# Editing a nanobody against a Leptospiraceae dioxygenase

The target is a dioxygenase from Leptospiraceae.

Target sequence: MIIVEGIDYIVIPTGDLDSTVKFYSELFDFETIEERSGEFAIMGLDNVNIKLLQLSGTKGALNDTKSPVISFVLDVDDFTEAIGELESKSIQIVKGPESRDGGEFLHFLDPSGNIIEINYKES

Starting nanobody, numbered sequentially rather than by an antibody scheme: EVQLVESGGGLVQTGGSLRLSCTASGSISLGAAAGWYRQVPGTQYELVAGIFSLGYTSYEDSVKGRFTISRDNAKNTLYLQMNSLKPEDTGMYYCAGFDLSLYGRSWGQGTQVTVSS

All structures and binding outcomes here are computed, not measured.

## 1. S29Y and F52W

Predicted affinity following S29Y and F52W turns out far lower. In the starting binder, S29 in CDR1 hydrogen-bonds to target Q92, and F52 in CDR2 rests against target A61, L62, P111, S112 and G113. The mutant cannot be placed reliably, and either larger side chain could be responsible.

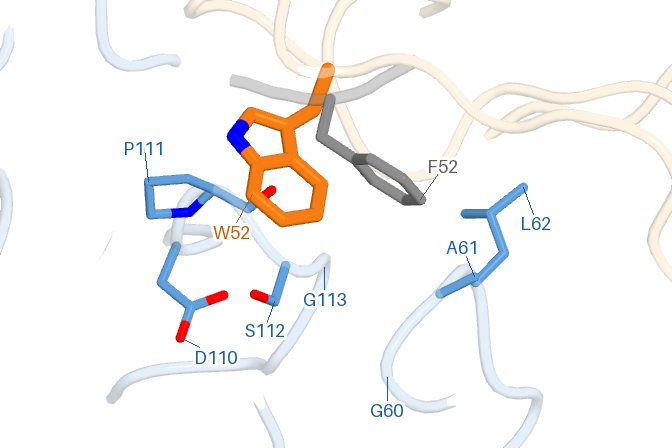
F52W laid onto the earlier pose near target A61, L62 and P111, with the old side chain gray, the new one orange and target residues blue. The close-ups each come from a single predicted structure, whose polar contacts are dashed; some don't hold up in repeat predictions, and the text doesn't count them.

## 2. G31I and L100R

With G31I and L100R, the binder is predicted to grip about the same. Its position 31 only grazes target Q92 either way, while arginine in CDR3 loosens leucine's packing against target V94. Binder A32 and S53 also lose hydrogen bonds, at no evident net cost. The starting design remains the current lead.

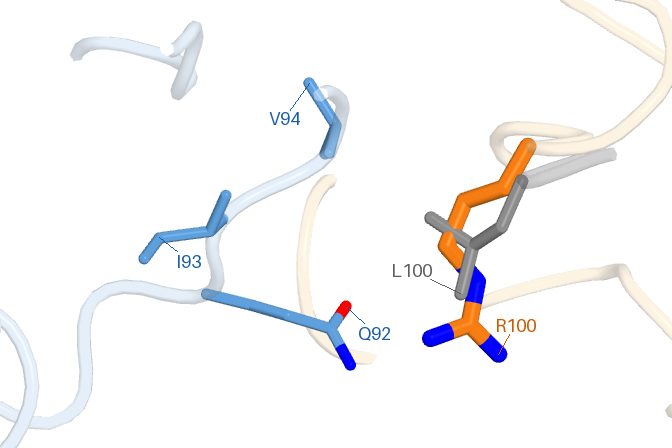
L100R beside target Q92, I93 and V94.

## 3. L54V and Y103Q

Introducing L54V and Y103Q sharply decreases predicted affinity. Binder L54 normally leans on target K89, while Y103 lies against target K66, V94, K95, H107 and I115 and hydrogen-bonds to H107. No dependable pose emerges. Losing the ring is a plausible cause, but valine may contribute.

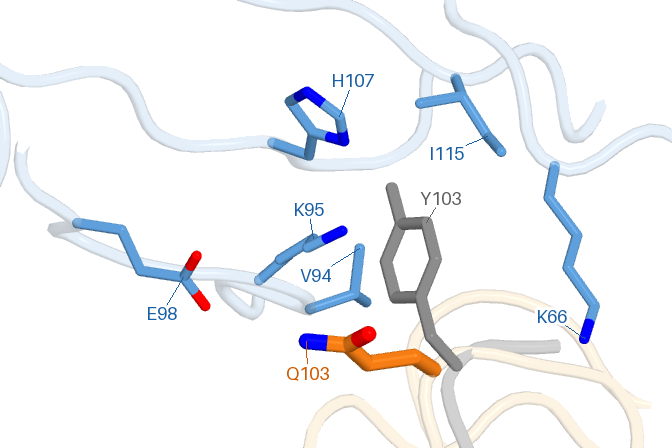
Y103Q overlaid on the earlier pose, with target K66, V94, K95, H107 and I115.

## 4. L54F

Modelled affinity after L54F alone is far lower. Leucine's contact with target K89 gives way to an uncertain binding arrangement, suggesting that this CDR2 site accommodates a rigid aromatic ring poorly.

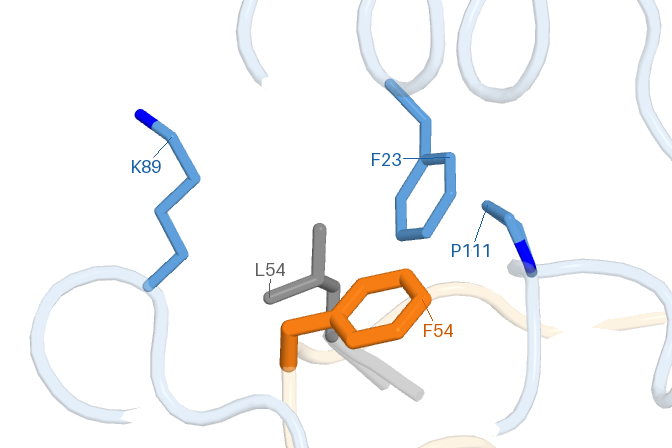
L54F near target F23, K89 and P111.

## 5. Y103D

With Y103D, the binder is expected to grip far worse, and it has no convincing pose. Aspartate is short and charged, so it probably cannot replace tyrosine's broad contact with target V94, H107 and I115, even with two target lysines nearby.

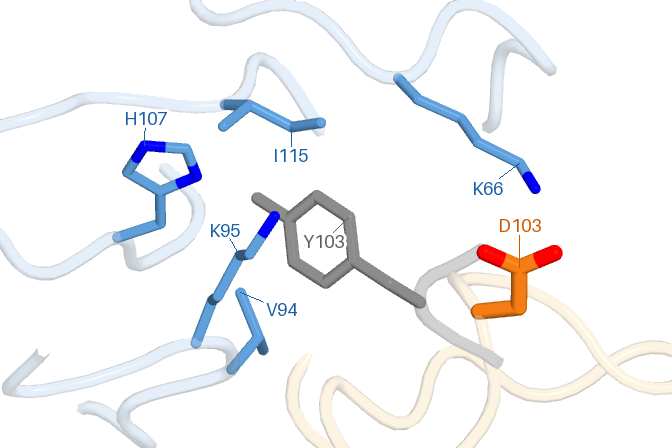
Y103D superimposed on the earlier pose among target K66, V94, K95, H107 and I115.

## 6. Y59T and R105L

Introducing Y59T and R105L increases predicted affinity. Binder position 59 only brushes target G57 and T58, before and after. In CDR3, R105 gives up a salt bridge to target D64, but leucine packs against target L62 and D64 and bonds to D64 through its own backbone. Binder A32 loses its hold on target Q92 and L109.

Close packing may be worth more here than the charge pair, although neither edit is tested alone. This mutant becomes the current lead.

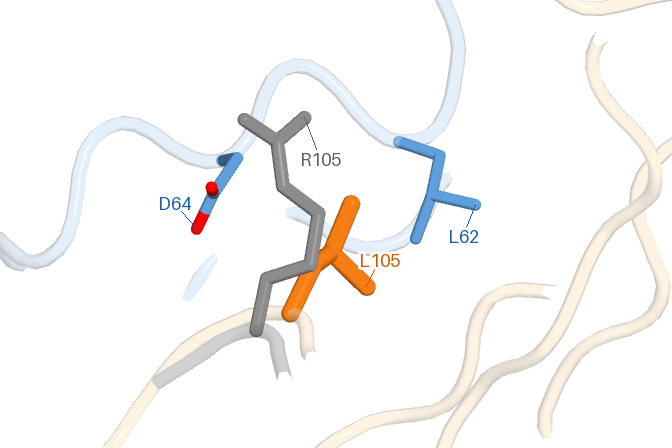
R105L beside target L62 and D64.

## 7. A32L and T59Y

Computed affinity following A32L and T59Y turns out lower. Leucine in CDR1 turns faint contacts with target Q92 and V94 into packing, while binder S29 loses its bond to Q92. The restored tyrosine still only skims target G57 and T58. The contacts do not reveal which edit does the harm.

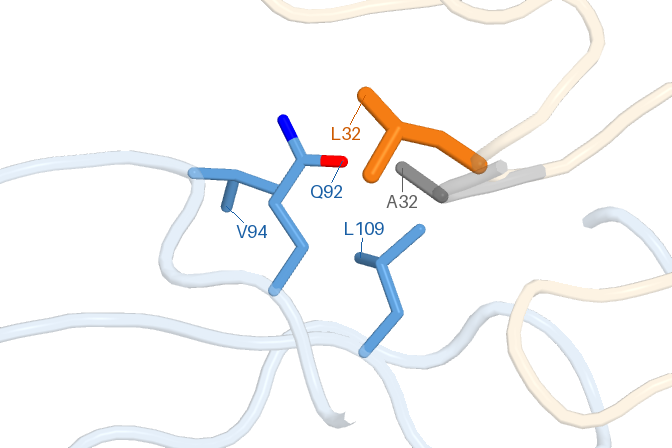
A32L with target Q92, V94 and L109.

## 8. S53A

With S53A, the modelled grip is weaker. In the current lead, this CDR2 serine sits loosely by target F23 and L109 to P111; alanine sits loosely by target I91 and L109, and binder A32 regains packing against target Q92. The hydroxyl, which bonds to the target's L109 backbone in the starting design, may matter, though that bond is not evident just before this edit.

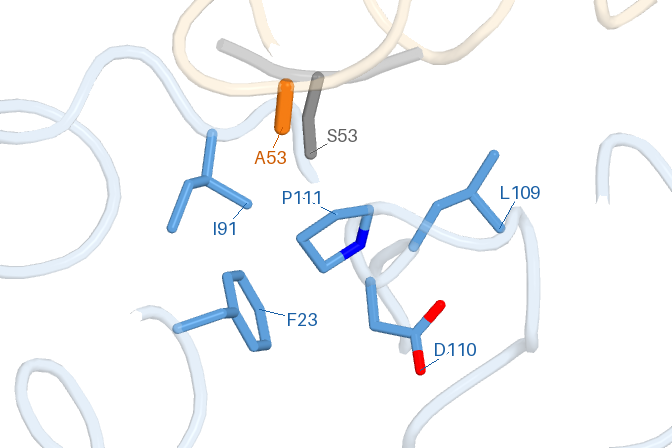
S53A among target F23, I91, L109, D110 and P111.

## 9. S29Y and Y56P

Introducing S29Y and Y56P greatly reduces predicted affinity. Beforehand, binder S29 bonds to target Q92 and Y56 covers target S19 and P111; afterwards, the pose is unresolved. Proline removes an aromatic surface and may distort CDR2, but S29Y, also present in the first mutant, is a suspect too.

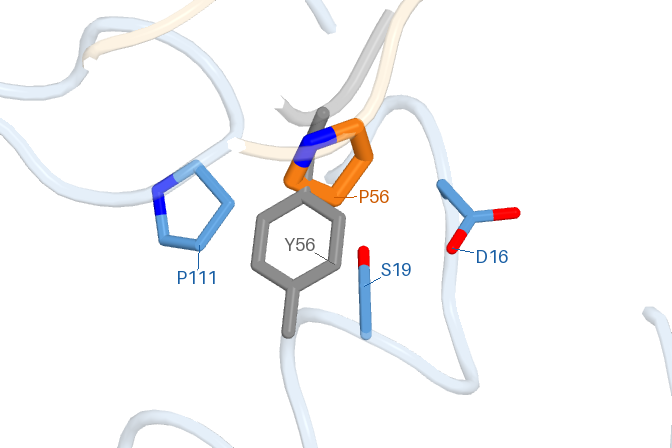
Y56P laid onto the earlier pose by target D16, S19 and P111.

## 10. G104S

Predicted affinity after G104S is lower. This CDR3 glycine lies just within reach of target D64 and K66, whereas serine makes no lasting contact. Binder A32 and S53 gain contacts around target I91 and Q92, while binder Y37, L47 and F52 lose some at target A61 and L62. Glycine may permit a loop shape that seats the whole binder better.

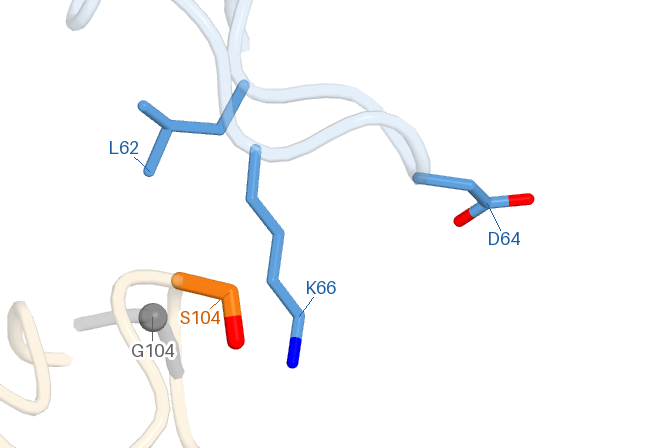
G104S near target L62, D64 and K66.

## 11. A33S and F52G

With A33S and F52G, the binder is predicted to hold on far less well. Its A33 has only marginal contact with target L62 and L109, whereas glycine deletes the ring spanning target A61, L62 and P111 to G113. No reliable pose remains. The missing ring is the likelier cause, though the edits are not separated.

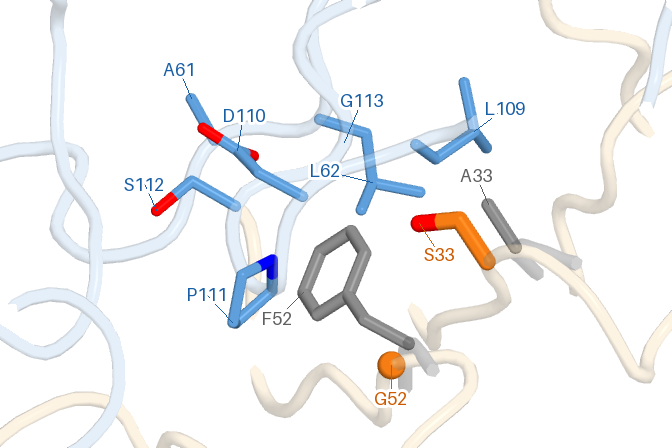
F52G and A33S with target A61, L62, L109 and P111.

## 12. S58L

Introducing S58L raises predicted affinity. This CDR2 position trades a hydrogen bond to the backbone of target G57 for packing against target G15, D16 and T58, and binder S53 recovers its bond to the target's L109 backbone. Leucine's longer, nonpolar side chain seems to cover surface that serine cannot reach. The edit joins the current lead.

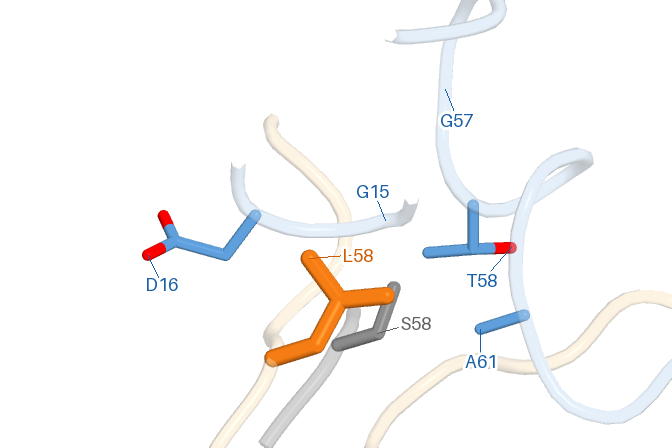
S58L beside target G15, D16, G57 and T58.

## 13. S29A and L54Q

Modelled affinity following S29A and L54Q turns out higher. Alanine gives up the hydrogen bond to target Q92. Glutamine keeps the packing against target K89, extends it to I91 and adds a hydrogen bond to the K89 backbone. A flexible chain with a polar tip plausibly suits this spot, but the gain belongs to the pair, and both edits are carried forward.

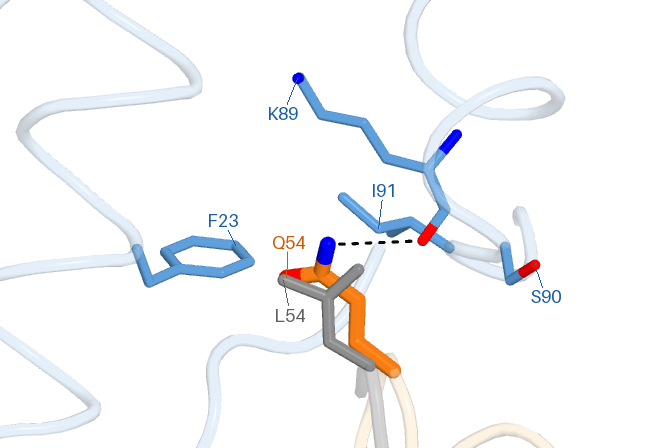
L54Q with target F23, K89, S90 and I91.

## 14. F52W

With F52W alone, the expected grip is far worse. Tryptophan keeps most of phenylalanine's partners but loses target L62. Binder S53 and L105 also lose their bonds to target L109 and D64, and framework E60 leaves target T58. The larger ring appears to unseat the surrounding interface.

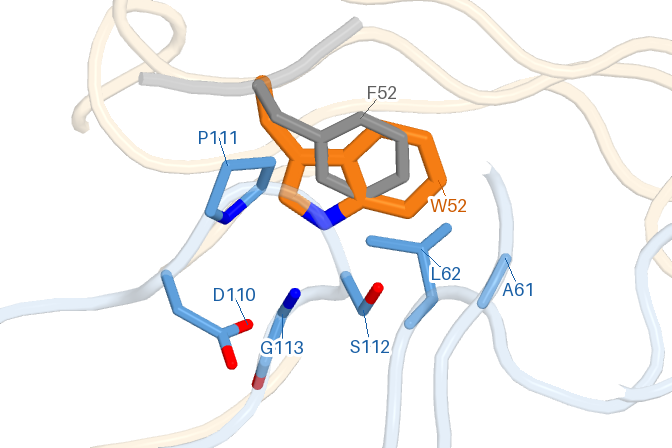
F52W among target A61, L62 and P111 to G113.

## 15. F52I and L58V

Introducing F52I and L58V lowers computed affinity by a wide margin. Isoleucine retains only target L62 and P111, while valine keeps target T58 and swaps G15 for A61. Binder S53 switches its bond from the target backbone at L109 to Q92, and Q54 gains a backbone bond with target S90. CDR2 seems to settle differently around the smaller side chains, without the new bonds compensating.

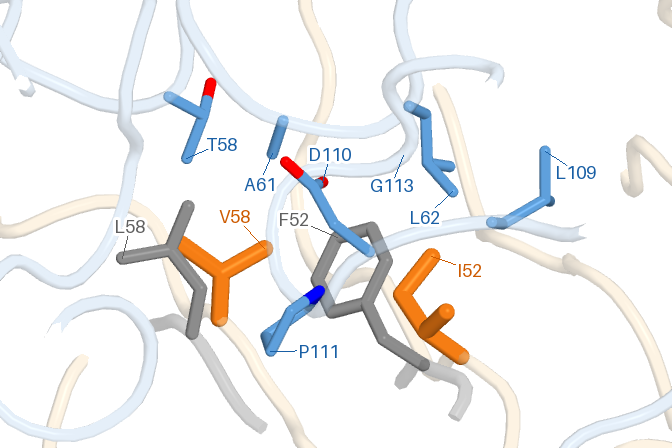
F52I and L58V near target T58, A61, L62 and P111.

## 16. G104Y

Predicted affinity following G104Y is far lower. Tyrosine packs against target K66, which glycine hardly reaches. However, binder L58 slips from target T58 to A61, E60 also leaves T58, and S53 loses its bond to target L109. As with serine, distant contacts shift, again suggesting that glycine helps position the binder.

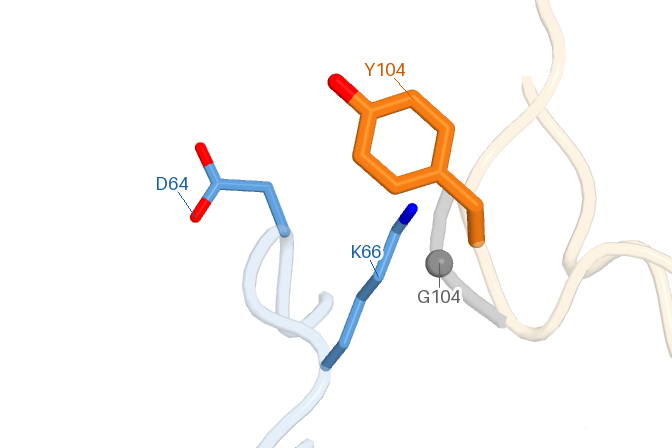
G104Y beside target D64 and K66.

## 17. F52T and L58G

With F52T and L58G, the modelled grip is much weaker. The edits remove both the ring lying between target L62 and P111 and the leucine covering target G15 and T58. The mutant has no trustworthy pose, probably because so much of CDR2's nonpolar surface is gone.

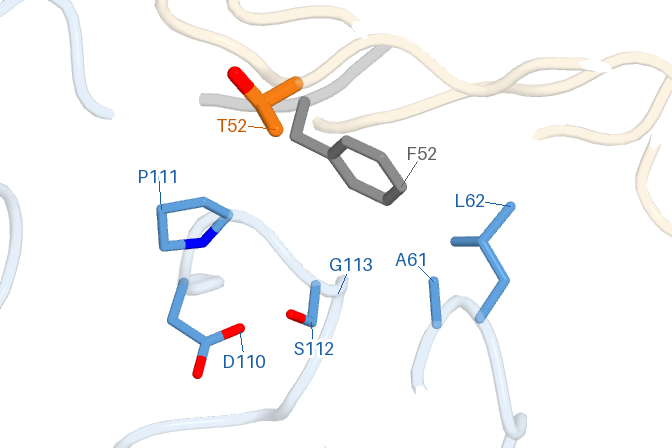
F52T overlaid on the earlier pose near target A61, L62 and P111 to G113.

## 18. L102G

Introducing L102G leaves predicted affinity about unchanged. Both leucine and glycine merely graze target K66, so this CDR3 side chain seems to contribute little. The current lead keeps its leucine.

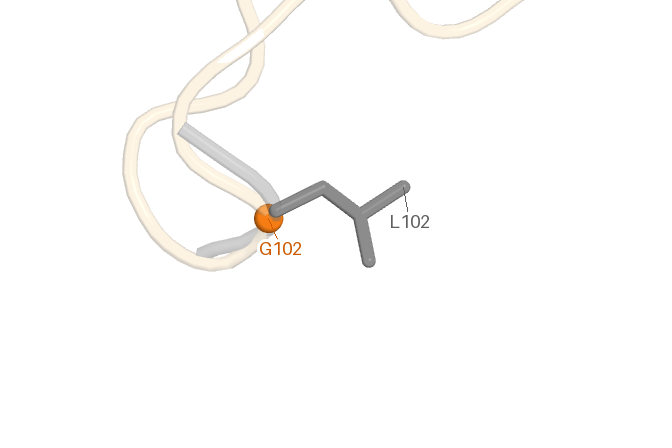
L102G, with no target residue close enough to draw.

## 19. A34I

Computed affinity after A34I turns out far lower. This CDR1 alanine lightly touches target L62, whereas isoleucine has no stable target contact, and binder G31 gains a backbone bond to target Q92. These contacts do not explain the drop; the extra bulk may disturb the nanobody's own packing.

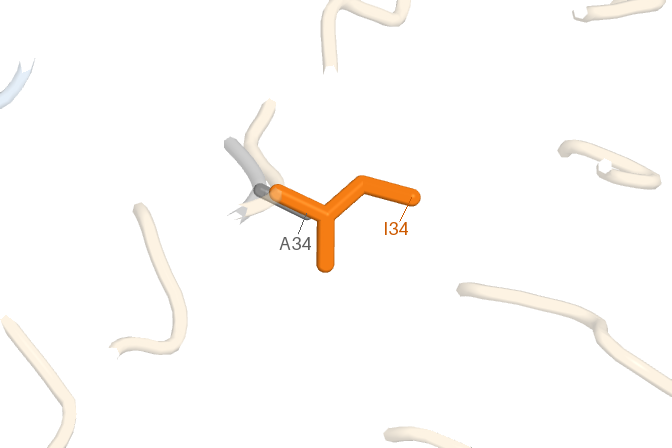
A34I, with no target residue near enough to show.

## What this target wants from a binder

The best design is mutant 13, carrying S29A, L54Q, S58L, Y59T and R105L. It is predicted to bind far better than the starting nanobody, with a confidently modelled interface.

Final sequence: EVQLVESGGGLVQTGGSLRLSCTASGSIALGAAAGWYRQVPGTQYELVAGIFSQGYTLTEDSVKGRFTISRDNAKNTLYLQMNSLKPEDTGMYYCAGFDLSLYGLSWGQGTQVTVSS

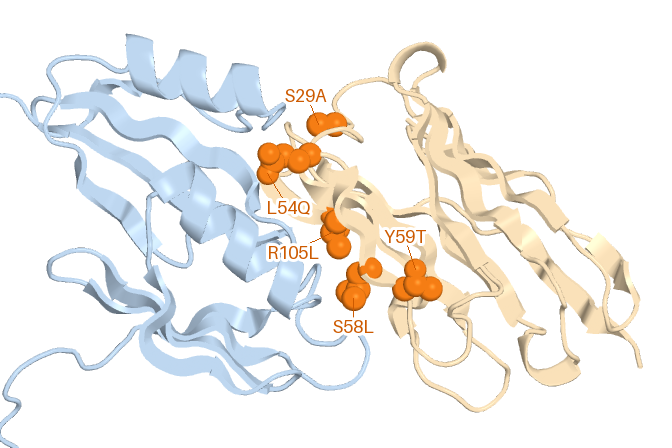
The final complex, with the target pale blue, the binder pale orange and side chains that differ from the start as orange spheres.

The predictions favor two aromatic anchors on the binder: F52 against target A61, L62 and P111 to G113, and Y103 against target K66, V94, K95, H107 and I115. Binder Y56 and F98 add further ring contacts. Around these, they favor leucine at 58 to cover target G15 and T58, and serine at 53 to bond with the target's L109 backbone. Glutamine at 54, by target K89, and leucine at 105, by target L62 and D64, also appear suitable, although each arrives with a second edit.

The predictions argue against enlarging or shrinking binder F52, putting a short polar residue at 103, placing phenylalanine at 54, or adding bulk at A34 and G104. Those last two hardly meet the target, yet both appear to need to stay small.